The target is a T9SS C-terminal target domain-containing protein from Ignavibacteriales.

Target sequence: MRMDGNIMSIWTALIDDSQLATGIEQEQHVPSEFRLYQNYPNPFNPETTISYDLKEPAHIQLKVYNVLGLEIATLVDESKQPGNYKVTVNARHLERSREMASGVYVYRLTTGKSEAVCKMVYLK

Starting nanobody, numbered sequentially along the chain: QVQLVESGGGLVRTGGSLRLSCAASGSSELMFLAKWYRQAPGLQREWIATIFFNGPAFYASSVEGRFTGSRENEETVYLYLNNLEPEDTAVYYCEVWFGDFGAFYWGQGTQVTVSS

Predicted complex (target, then binder):
Amino acid sequence: MRMDGNIMSIWTALIDDSQLATGIEQEQHVPSEFRLYQNYPNPFNPETTISYDLKEPAHIQLKVYNVLGLEIATLVDESKQPGNYKVTVNARHLERSREMASGVYVYRLTTGKSEAVCKMVYLK
Amino acid sequence: QVQLVESGGGLVRTGGSLRLSCAASGSSELMFLAKWYRQAPGLQREWIATIFFNGPAFYASSVEGRFTGSRENEETVYLYLNNLEPEDTAVYYCEVWFGDFGAFYWGQGTQVTVSS
Repeated sequence: MRMDGNIMSIWTALIDDSQLATGIEQEQHVPSEFRLYQNYPNPFNPETTISYDLKEPAHIQLKVYNVLGLEIATLVDESKQPGNYKVTVNARHLERSREMASGVYVYRLTTGKSEAVCKMVYLK
Repeated sequence: QVQLVESGGGLVRTGGSLRLSCAASGSSELMFLAKWYRQAPGLQREWIATIFFNGPAFYASSVEGRFTGSRENEETVYLYLNNLEPEDTAVYYCEVWFGDFGAFYWGQGTQVTVSS
């Protein structure tokens, strides 16, 4: 929070790159951990929502695979800041939707140094 | 009931190599992926590899090019550790996913110590 009047100068000096952790951290909801949540609904047909948390800036990939490791879709492939994220997935609109039978699928979130995987059940 | 046993750890000098193994028993389901983690003293557990049994393998950037995972039979997953450095010192764990269960199992870990 910036103060009005003469106090604003002190607050501005505290918000330099080495000081961002004091004021802004209290106002930002930066997750404390890298986390991938179970999709909802599960099982799903044809839509589900996948949620994840990033604790630090990263280029992320969120991809869907079948149980044989065949890549079915890329849901996210971009650089993101720390935060809480959601992506809505419609199985009928994915790159390889014609190859999706009912069954178990894996979605994988990676940053290169971190990884999380979950399973989801598609009922076509 | 599934039992996982990690083995192959030990003391090795910098630049050395080890082969870790993760043996699963007690399941009638096939493994479809395995994950390797490590935990150094005072640090949080770190993901290092994911191996789909009939598909690709993925590695954390900290070990890519030096570590290689493989499956040589239906009950055992290996992790080959090459060009080891002191920073690789940790307890190494495997986690295995089976068939349609989606079940996860953890072993007790195997200690790797890399000396200067």

All structures and binding effects described here are computed predictions, which only experiments could confirm.

The first candidate changes the binder's Asn54 to Tyr in CDR2, where the asparagine only grazes the target's Leu68. Predicted affinity is higher, and this becomes the best design so far. The tyrosine packs against Leu68, probably because a broad ring covers a hydrophobic loop residue better than a short amide does. The binder's Trp97 also gains contact with the target's Lys119.

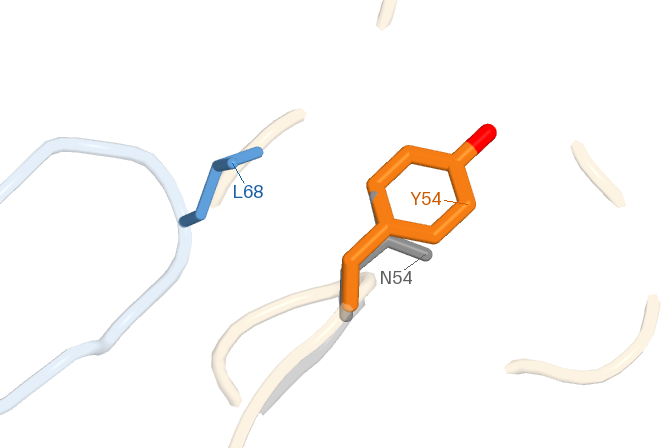
Asn54 to Tyr beside the target's Leu68, with the old side chain gray, the new one orange and target residues blue. Here and below, any dashes link polar atoms that lie close in one sampled model; the text goes by what most predictions agree on, which may be fewer bonds.

The next candidate changes the neighboring Phe53 to Gly, removing a ring that has no lasting contact with the target. The result is lower predicted affinity, so Phe53 stays. Glycine makes no steady contact either, which leaves the loss unexplained by the interface. In this version of CDR2, the ring may help support the loop's shape.

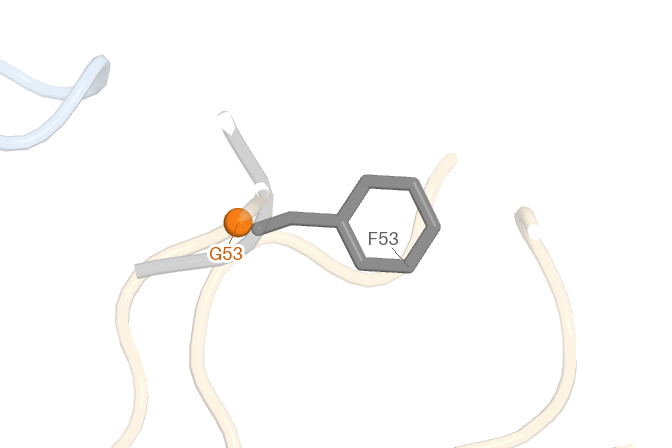
Phe53 to Gly, with no target residue near enough to be drawn.

One candidate combines Phe32 to Asn in CDR1, Pro56 to Val and Tyr59 to Arg in CDR2, and Gly102 to Val in CDR3. Phe32 rests on the target's Val67 and Pro56 on its Gly69, while Tyr59 and Gly102 only brush its Gly112 and Lys119, respectively. Predicted affinity is far lower, and the set is dropped. The complex can no longer be modelled with confidence. A polar amide facing a valine and the loss of a loop-stiffening proline are both plausible causes, but no change can be singled out.

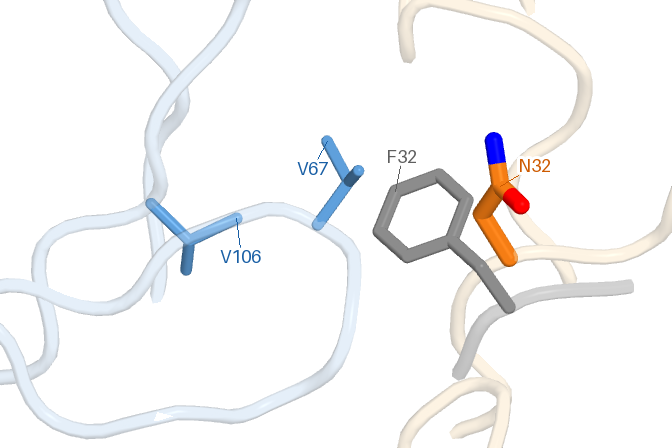
Phe32 to Asn, shown with the target's Val67 and Val106.

Phe32 to Leu is tried alone, replacing the binder's ring against the target's Val67 with a branched hydrocarbon. Predicted affinity is about the same, and the best design so far keeps Phe32. Leucine holds the Val67 contact and reaches the target's Lys119, to which the binder's Phe98 now makes a backbone hydrogen bond. The position appears to accept hydrophobic side chains with or without a ring.

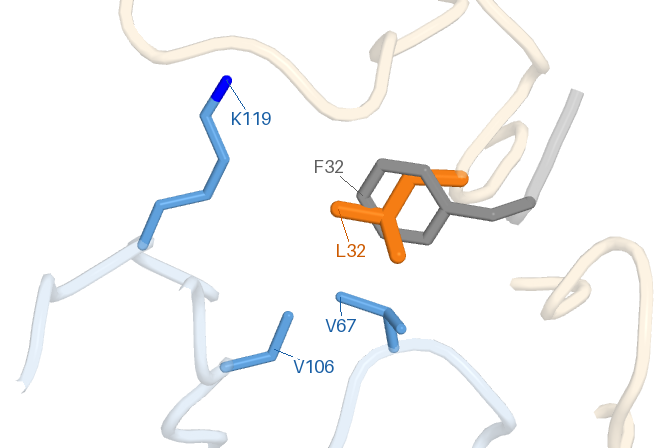
Phe32 to Leu among the target's Val67, Val106 and Lys119.

In CDR3, Trp97 to Tyr is paired with Ala103 to Gln. The tryptophan lies against the target's Val117 and Lys119, and the alanine is at the edge of contact with Lys119. This pair lowers predicted affinity and is discarded. Tyr97 still packs on Val117 and hydrogen-bonds to its backbone, but it gives up Lys119, and Gln103 finds no steady partner. The new bond may not repay the lost packing along the lysine, though either change could be responsible.

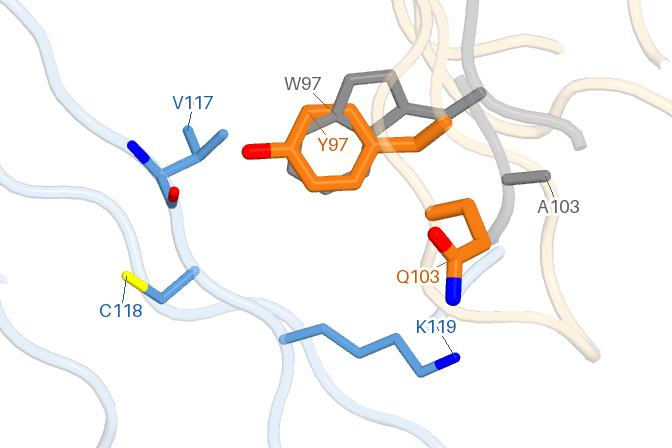
Trp97 to Tyr and Ala103 to Gln, with the target's Val117, Cys118 and Lys119.

Another candidate brings back Phe32 to Leu and Phe53 to Gly, together with Phe52 to Ile in CDR2 and Gly99 to Leu in CDR3. Beforehand, Phe32 touches the target's Val67 and Phe52 its Tyr65 and Gly69, while Phe53 and Gly99 have no stable contacts. Predicted affinity rises, and all four changes enter the best design so far.

The binder settles into a shifted pose. Leu32 packs on the target's Val67, Val106 and Lys119, Ile52 adds Val106 to its predecessor's contacts, and Leu99 reaches Val104. Gly53 sits lightly against the target's loop from Val67 to Gly69. The binder's Leu33 gains Val117 and its Tyr54 forms a backbone-to-backbone hydrogen bond with Leu68, although its Pro56 leaves Gly69. Fuller coverage of the target's valines is a likely reason for the gain. Neither Leu32 nor Gly53 helped alone, so the benefit presumably comes from the other changes or from the combination.

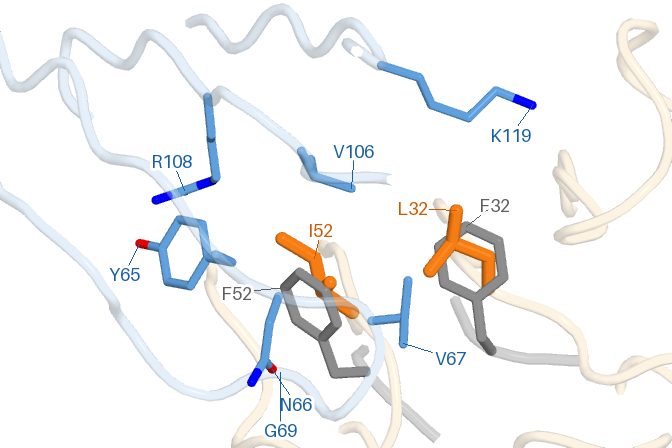
Phe52 to Ile and Phe32 to Leu, with target residues including Tyr65, Val67, Gly69, Val106 and Lys119.

Lys35 to His in CDR1 and Thr50 to His in CDR2 both alter partners of the target's Glu115. The lysine forms a salt bridge with it, and the threonine packs against it and donates a hydrogen bond. Predicted affinity falls sharply, and both original residues stay. No reliable binding arrangement emerges for this candidate. Histidine is mostly uncharged at neutral pH, shorter than lysine and bulkier than threonine, so the pair probably leaves the glutamate without suitable partners.

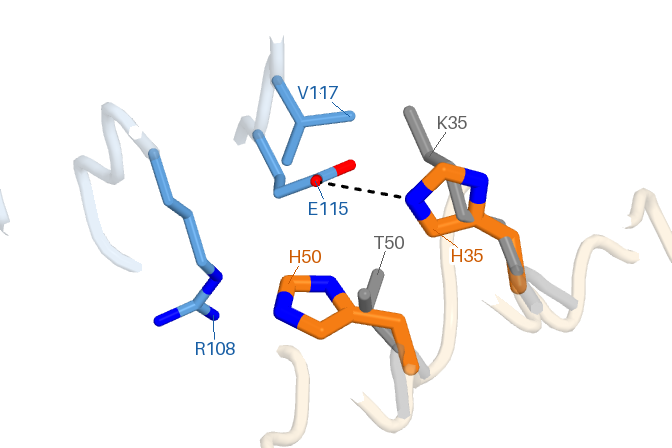
Thr50 to His and Lys35 to His near the target's Arg108, Glu115 and Val117.

The following candidate changes Leu30 to Val in CDR1 and Gly53 to Ser in CDR2. Leu30 skims the target's Val67, and Gly53 skims Val67, Leu68 and Gly69. With lower predicted affinity, the pair is set aside. Val30 has no steady contact, while Ser53 hydrogen-bonds to the Val67 backbone and packs on Leu68. However, the binder's Tyr54 loses both its packing and its backbone bond with Leu68, and its Ile52 loses Val106. In the shifted pose, even a small side chain at 53 may displace its neighbors, although Val30 could also contribute.

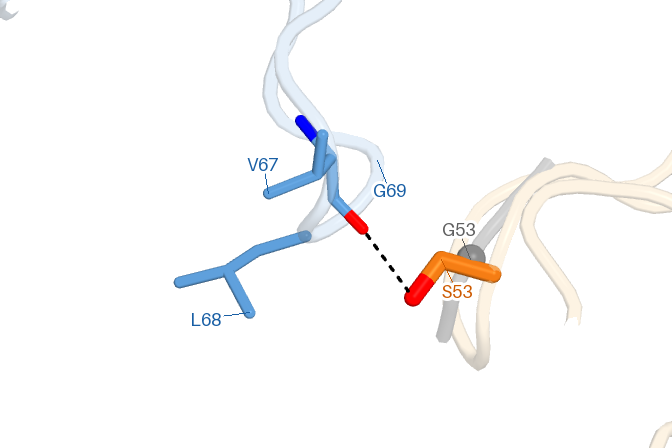
Gly53 to Ser beside the target's Val67, Leu68 and Gly69.

Tyr59 to Ile in CDR2 comes with Trp97 to Met in CDR3. The tyrosine has only marginal contact with the target's Gly112, whereas the tryptophan now spans its Val117, Cys118 and Lys119. Predicted affinity is higher, making this the best design so far. Ile59 has no steady target contact, and Met97 keeps only Lys119. The binder's Phe104 now packs on Val117 and its Leu33 on Val106, while its Trp47 loses Lys113 and Ser114 and its Tyr54 stops packing on Leu68. A slim, flexible methionine may let nearby side chains settle onto the valines, but these mixed contacts do not clearly explain the gain.

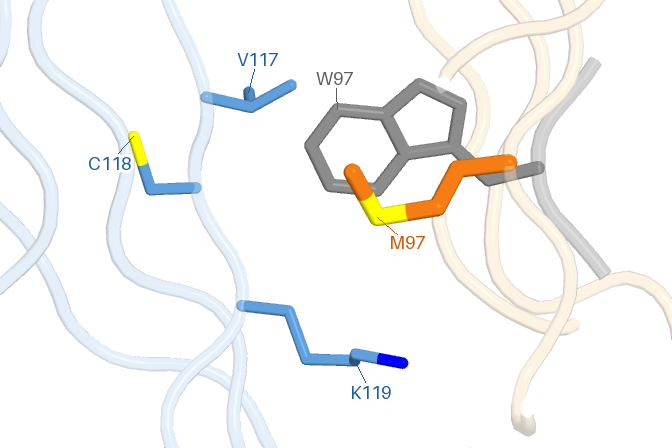
Trp97 to Met, with the target's Val117, Cys118 and Lys119.

Next come Leu33 to Val in CDR1 and Phe104 to Tyr in CDR3. Leu33 contacts the target's Val106 and Val117, and Phe104 also lies on Val117. Again predicted affinity goes up, and both changes are carried forward. The smaller Val33 keeps both contacts, and Tyr104 trades packing for a hydrogen bond to the Val117 backbone. The binder's Trp47 regains Lys113, its Tyr54 regains packing on Leu68, and its Ile52 reaches Arg108. A compact residue at 33 may allow closer seating while the new hydroxyl satisfies a backbone group on the target's strand, but their effects are not separated.

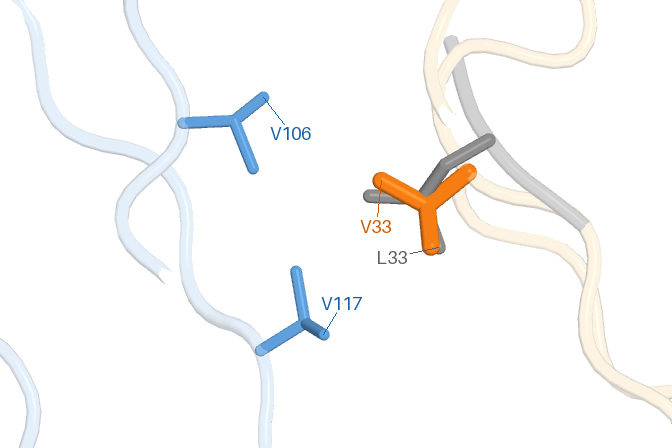
Leu33 to Val against the target's Val106 and Val117.

A further candidate changes Gly55 to Asp in CDR2 and Leu99 to Val in CDR3. Gly55 lies just within reach of the target's Leu68 and Gly69, and Leu99 packs on its Val104 and makes a backbone hydrogen bond to its Lys119. Predicted affinity is much lower, so neither change is kept. Val99 preserves both interactions and Asp55 packs on Gly69. Elsewhere, the binder's Tyr54 loses packing on Leu68, its Trp47 loses Lys113, and its framework Ser61 loses a backbone bond to Gly112. Aspartate may strain a turn that suits glycine or bring charge too near a nonpolar loop, and the shorter valine may cover Val104 less well.

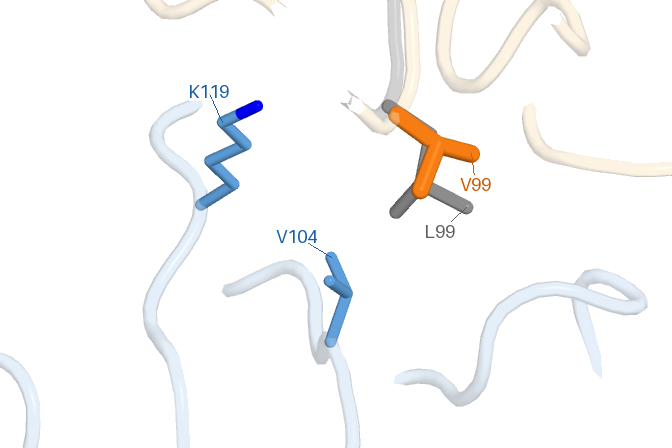
Leu99 to Val near the target's Val104 and Lys119, with the old binder laid onto the new pose.

Leu32 to Phe restores the starting CDR1 residue, alongside Phe58 to Lys in CDR2. Leu32 currently packs on the target's Val67 and Val106, and Phe58 on its Tyr65 and Arg108. The combination has lower predicted affinity and is not adopted. Phe32 keeps both valines. Lys58 hydrogen-bonds to the target's Gln61 and packs on Arg108 and Thr110, but leaves Tyr65. Among other shifts, the binder's Trp47 loses its hydrogen bond to Glu115 and its Val33 loses Val106. Since Phe and Leu were interchangeable at 32 in the earlier pose, suspicion falls on the lysine, which removes aromatic packing and puts a positive charge beside an arginine.

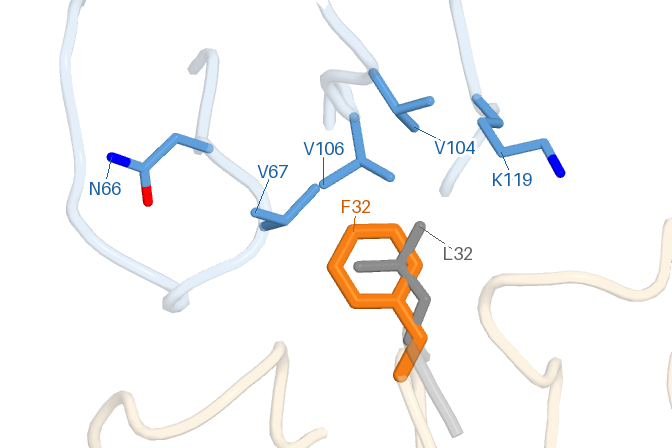
Leu32 to Phe, with target residues including Val67, Val104 and Val106.

Val33 to Ile adds a carbon to the binder residue facing the target's Val106 and Val117, and Tyr54 to Phe removes the hydroxyl from the ring on its Leu68. Predicted affinity is essentially unchanged, and the best design so far stands. Both new residues keep their predecessors' contacts. The binder's Gly55 gains a backbone bond to Leu68, while its Trp47 and Ser61 lose their links to Lys113 and Gly112. This suggests that the ring and backbone do the work at 54, and that 33 tolerates a little extra volume.

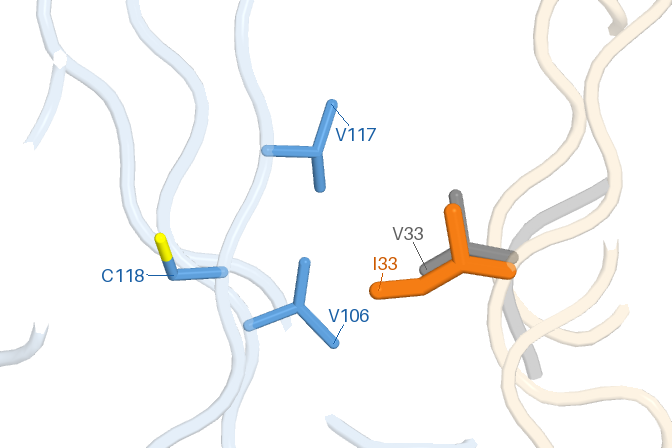
Val33 to Ile, with the target's Val106, Val117 and Cys118.

Ile52 to Tyr and Phe58 to Trp both enlarge CDR2 side chains. Ile52 nestles among the target's Tyr65, Gly69, Val106 and Arg108, and Phe58 shares Tyr65 and Arg108. A large drop in predicted affinity rules the pair out. Tyr52 hydrogen-bonds to the backbone of the target's Asn66 and Val67 but leaves Arg108, and Trp58 keeps the old partners. The binder's Lys35 gains a bond to the Glu115 backbone, yet its Val33 loses Val106, its Trp47 loses Lys113 and its Tyr54 loses the backbone bond to Leu68. The larger rings probably crowd this shared surface and disturb the surrounding fit.

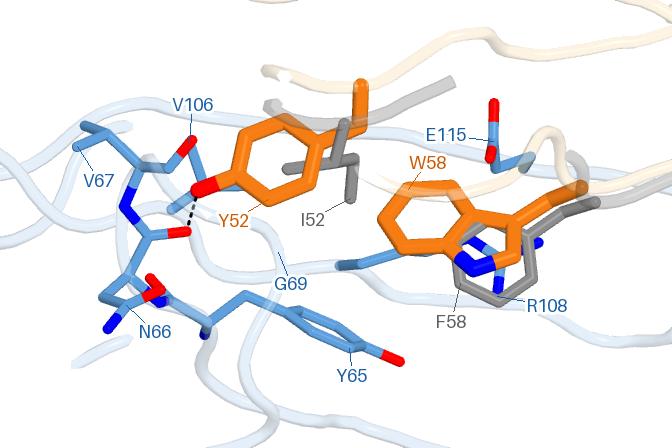
Ile52 to Tyr and Phe58 to Trp, with target residues including Tyr65, Asn66, Val67, Val106 and Arg108.

Gly102 to Asp places an acid in CDR3 where the glycine only just meets the target's Lys119. There is no appreciable change in predicted affinity, so Gly102 remains. The aspartate does form a salt bridge with Lys119. At what is probably an exposed edge, the attraction may only offset the cost of shedding water and restraining the side chains.

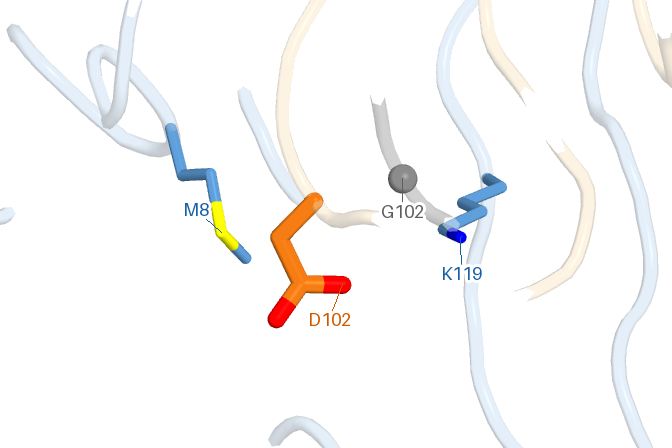
Gly102 to Asp, with the target's Met8 and Lys119.

Val33 to Phe is combined with Met97 to Trp. The binder's valine sits on the target's Val106 and Val117, and its methionine on Lys119. Predicted affinity comes out lower, and both changes are rejected. The rings keep the same partners, and the binder's Ile52 loses Arg108. Those contacts explain little, but the result fits the earlier gains that accompanied smaller residues at both positions, suggesting that extra bulk hinders close seating.

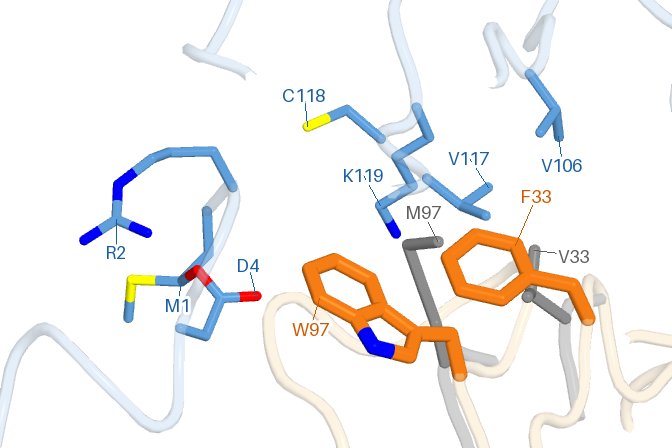
Val33 to Phe and Met97 to Trp, with target residues including Val106, Val117, Cys118 and Lys119.

Gly102 to Tyr tries a ring at the CDR3 position that grazes the target's Lys119. Predicted affinity stays about level, and glycine is retained. The tyrosine packs on the target's Gln38 and Lys119 and hydrogen-bonds to its Asn42, and the binder's Gly55 gains a backbone bond to Leu68. Meanwhile the binder's Trp47, Ile52 and Ser61 lose contact with Lys113, Arg108 and Gly112, respectively, so gains and losses may cancel.

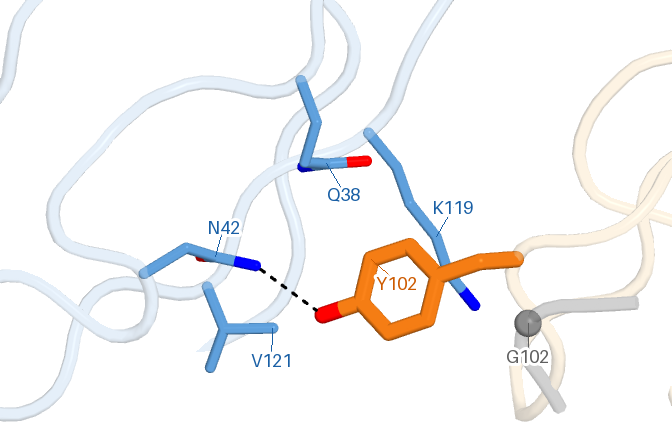
Gly102 to Tyr among the target's Gln38, Asn42, Lys119 and Val121.

The best design overall is the candidate that introduces Val33 and Tyr104. It also carries Leu32, Ile52, Gly53, Tyr54, Ile59, Met97 and Leu99. Its predicted affinity is far higher than that of the starting nanobody, and its interface is modelled with confidence.

Final sequence: QVQLVESGGGLVRTGGSLRLSCAASGSSELMLVAKWYRQAPGLQREWIATIIGYGPAFIASSVEGRFTGSRENEETVYLYLNNLEPEDTAVYYCEVMFLDFGAYYWGQGTQVTVSS

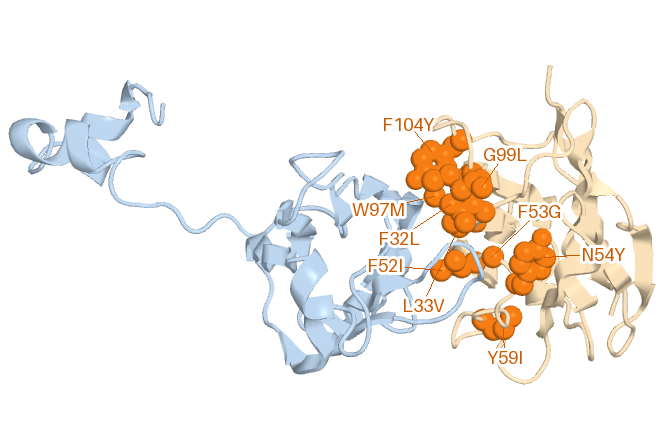
The whole final complex, with the target pale blue, the binder pale orange and side chains that differ from the start as orange spheres.

The predictions favor a binder that covers the target's Val67, Val104, Val106 and Val117 with modestly sized aliphatic side chains: Leu at 32, Val or Ile at 33, Ile at 52 and Leu at 99, with a flexible Met at 97 along the target's Lys119. Rings suit position 54, where Tyr or Phe covers the target's Leu68, and position 58, where Phe meets its Tyr65 and Arg108. In the final pose, glycines at 53 and 55 appear to let CDR2 lie close to the Leu68 loop.

The favored polar contacts center on the target's Glu115, which takes a salt bridge from the binder's Lys35 and hydrogen bonds from its Thr50 and Trp47. Further hydrogen bonds run from the binder's Tyr104 to the Val117 backbone, from the CDR3 backbone at 98, 99 and 101 to Lys119, and between the backbones of the binder's Ser61 and the target's Gly112.

The predictions argue against replacing Glu115's partners with histidine, adding bulk at 33 and 97 or at 52 and 58, and introducing charge at 55 or 58, though all of this evidence comes from combined changes. New contacts at 102 bring no predicted benefit, and an added hydrogen bond is not favored when the surrounding packing is lost with it.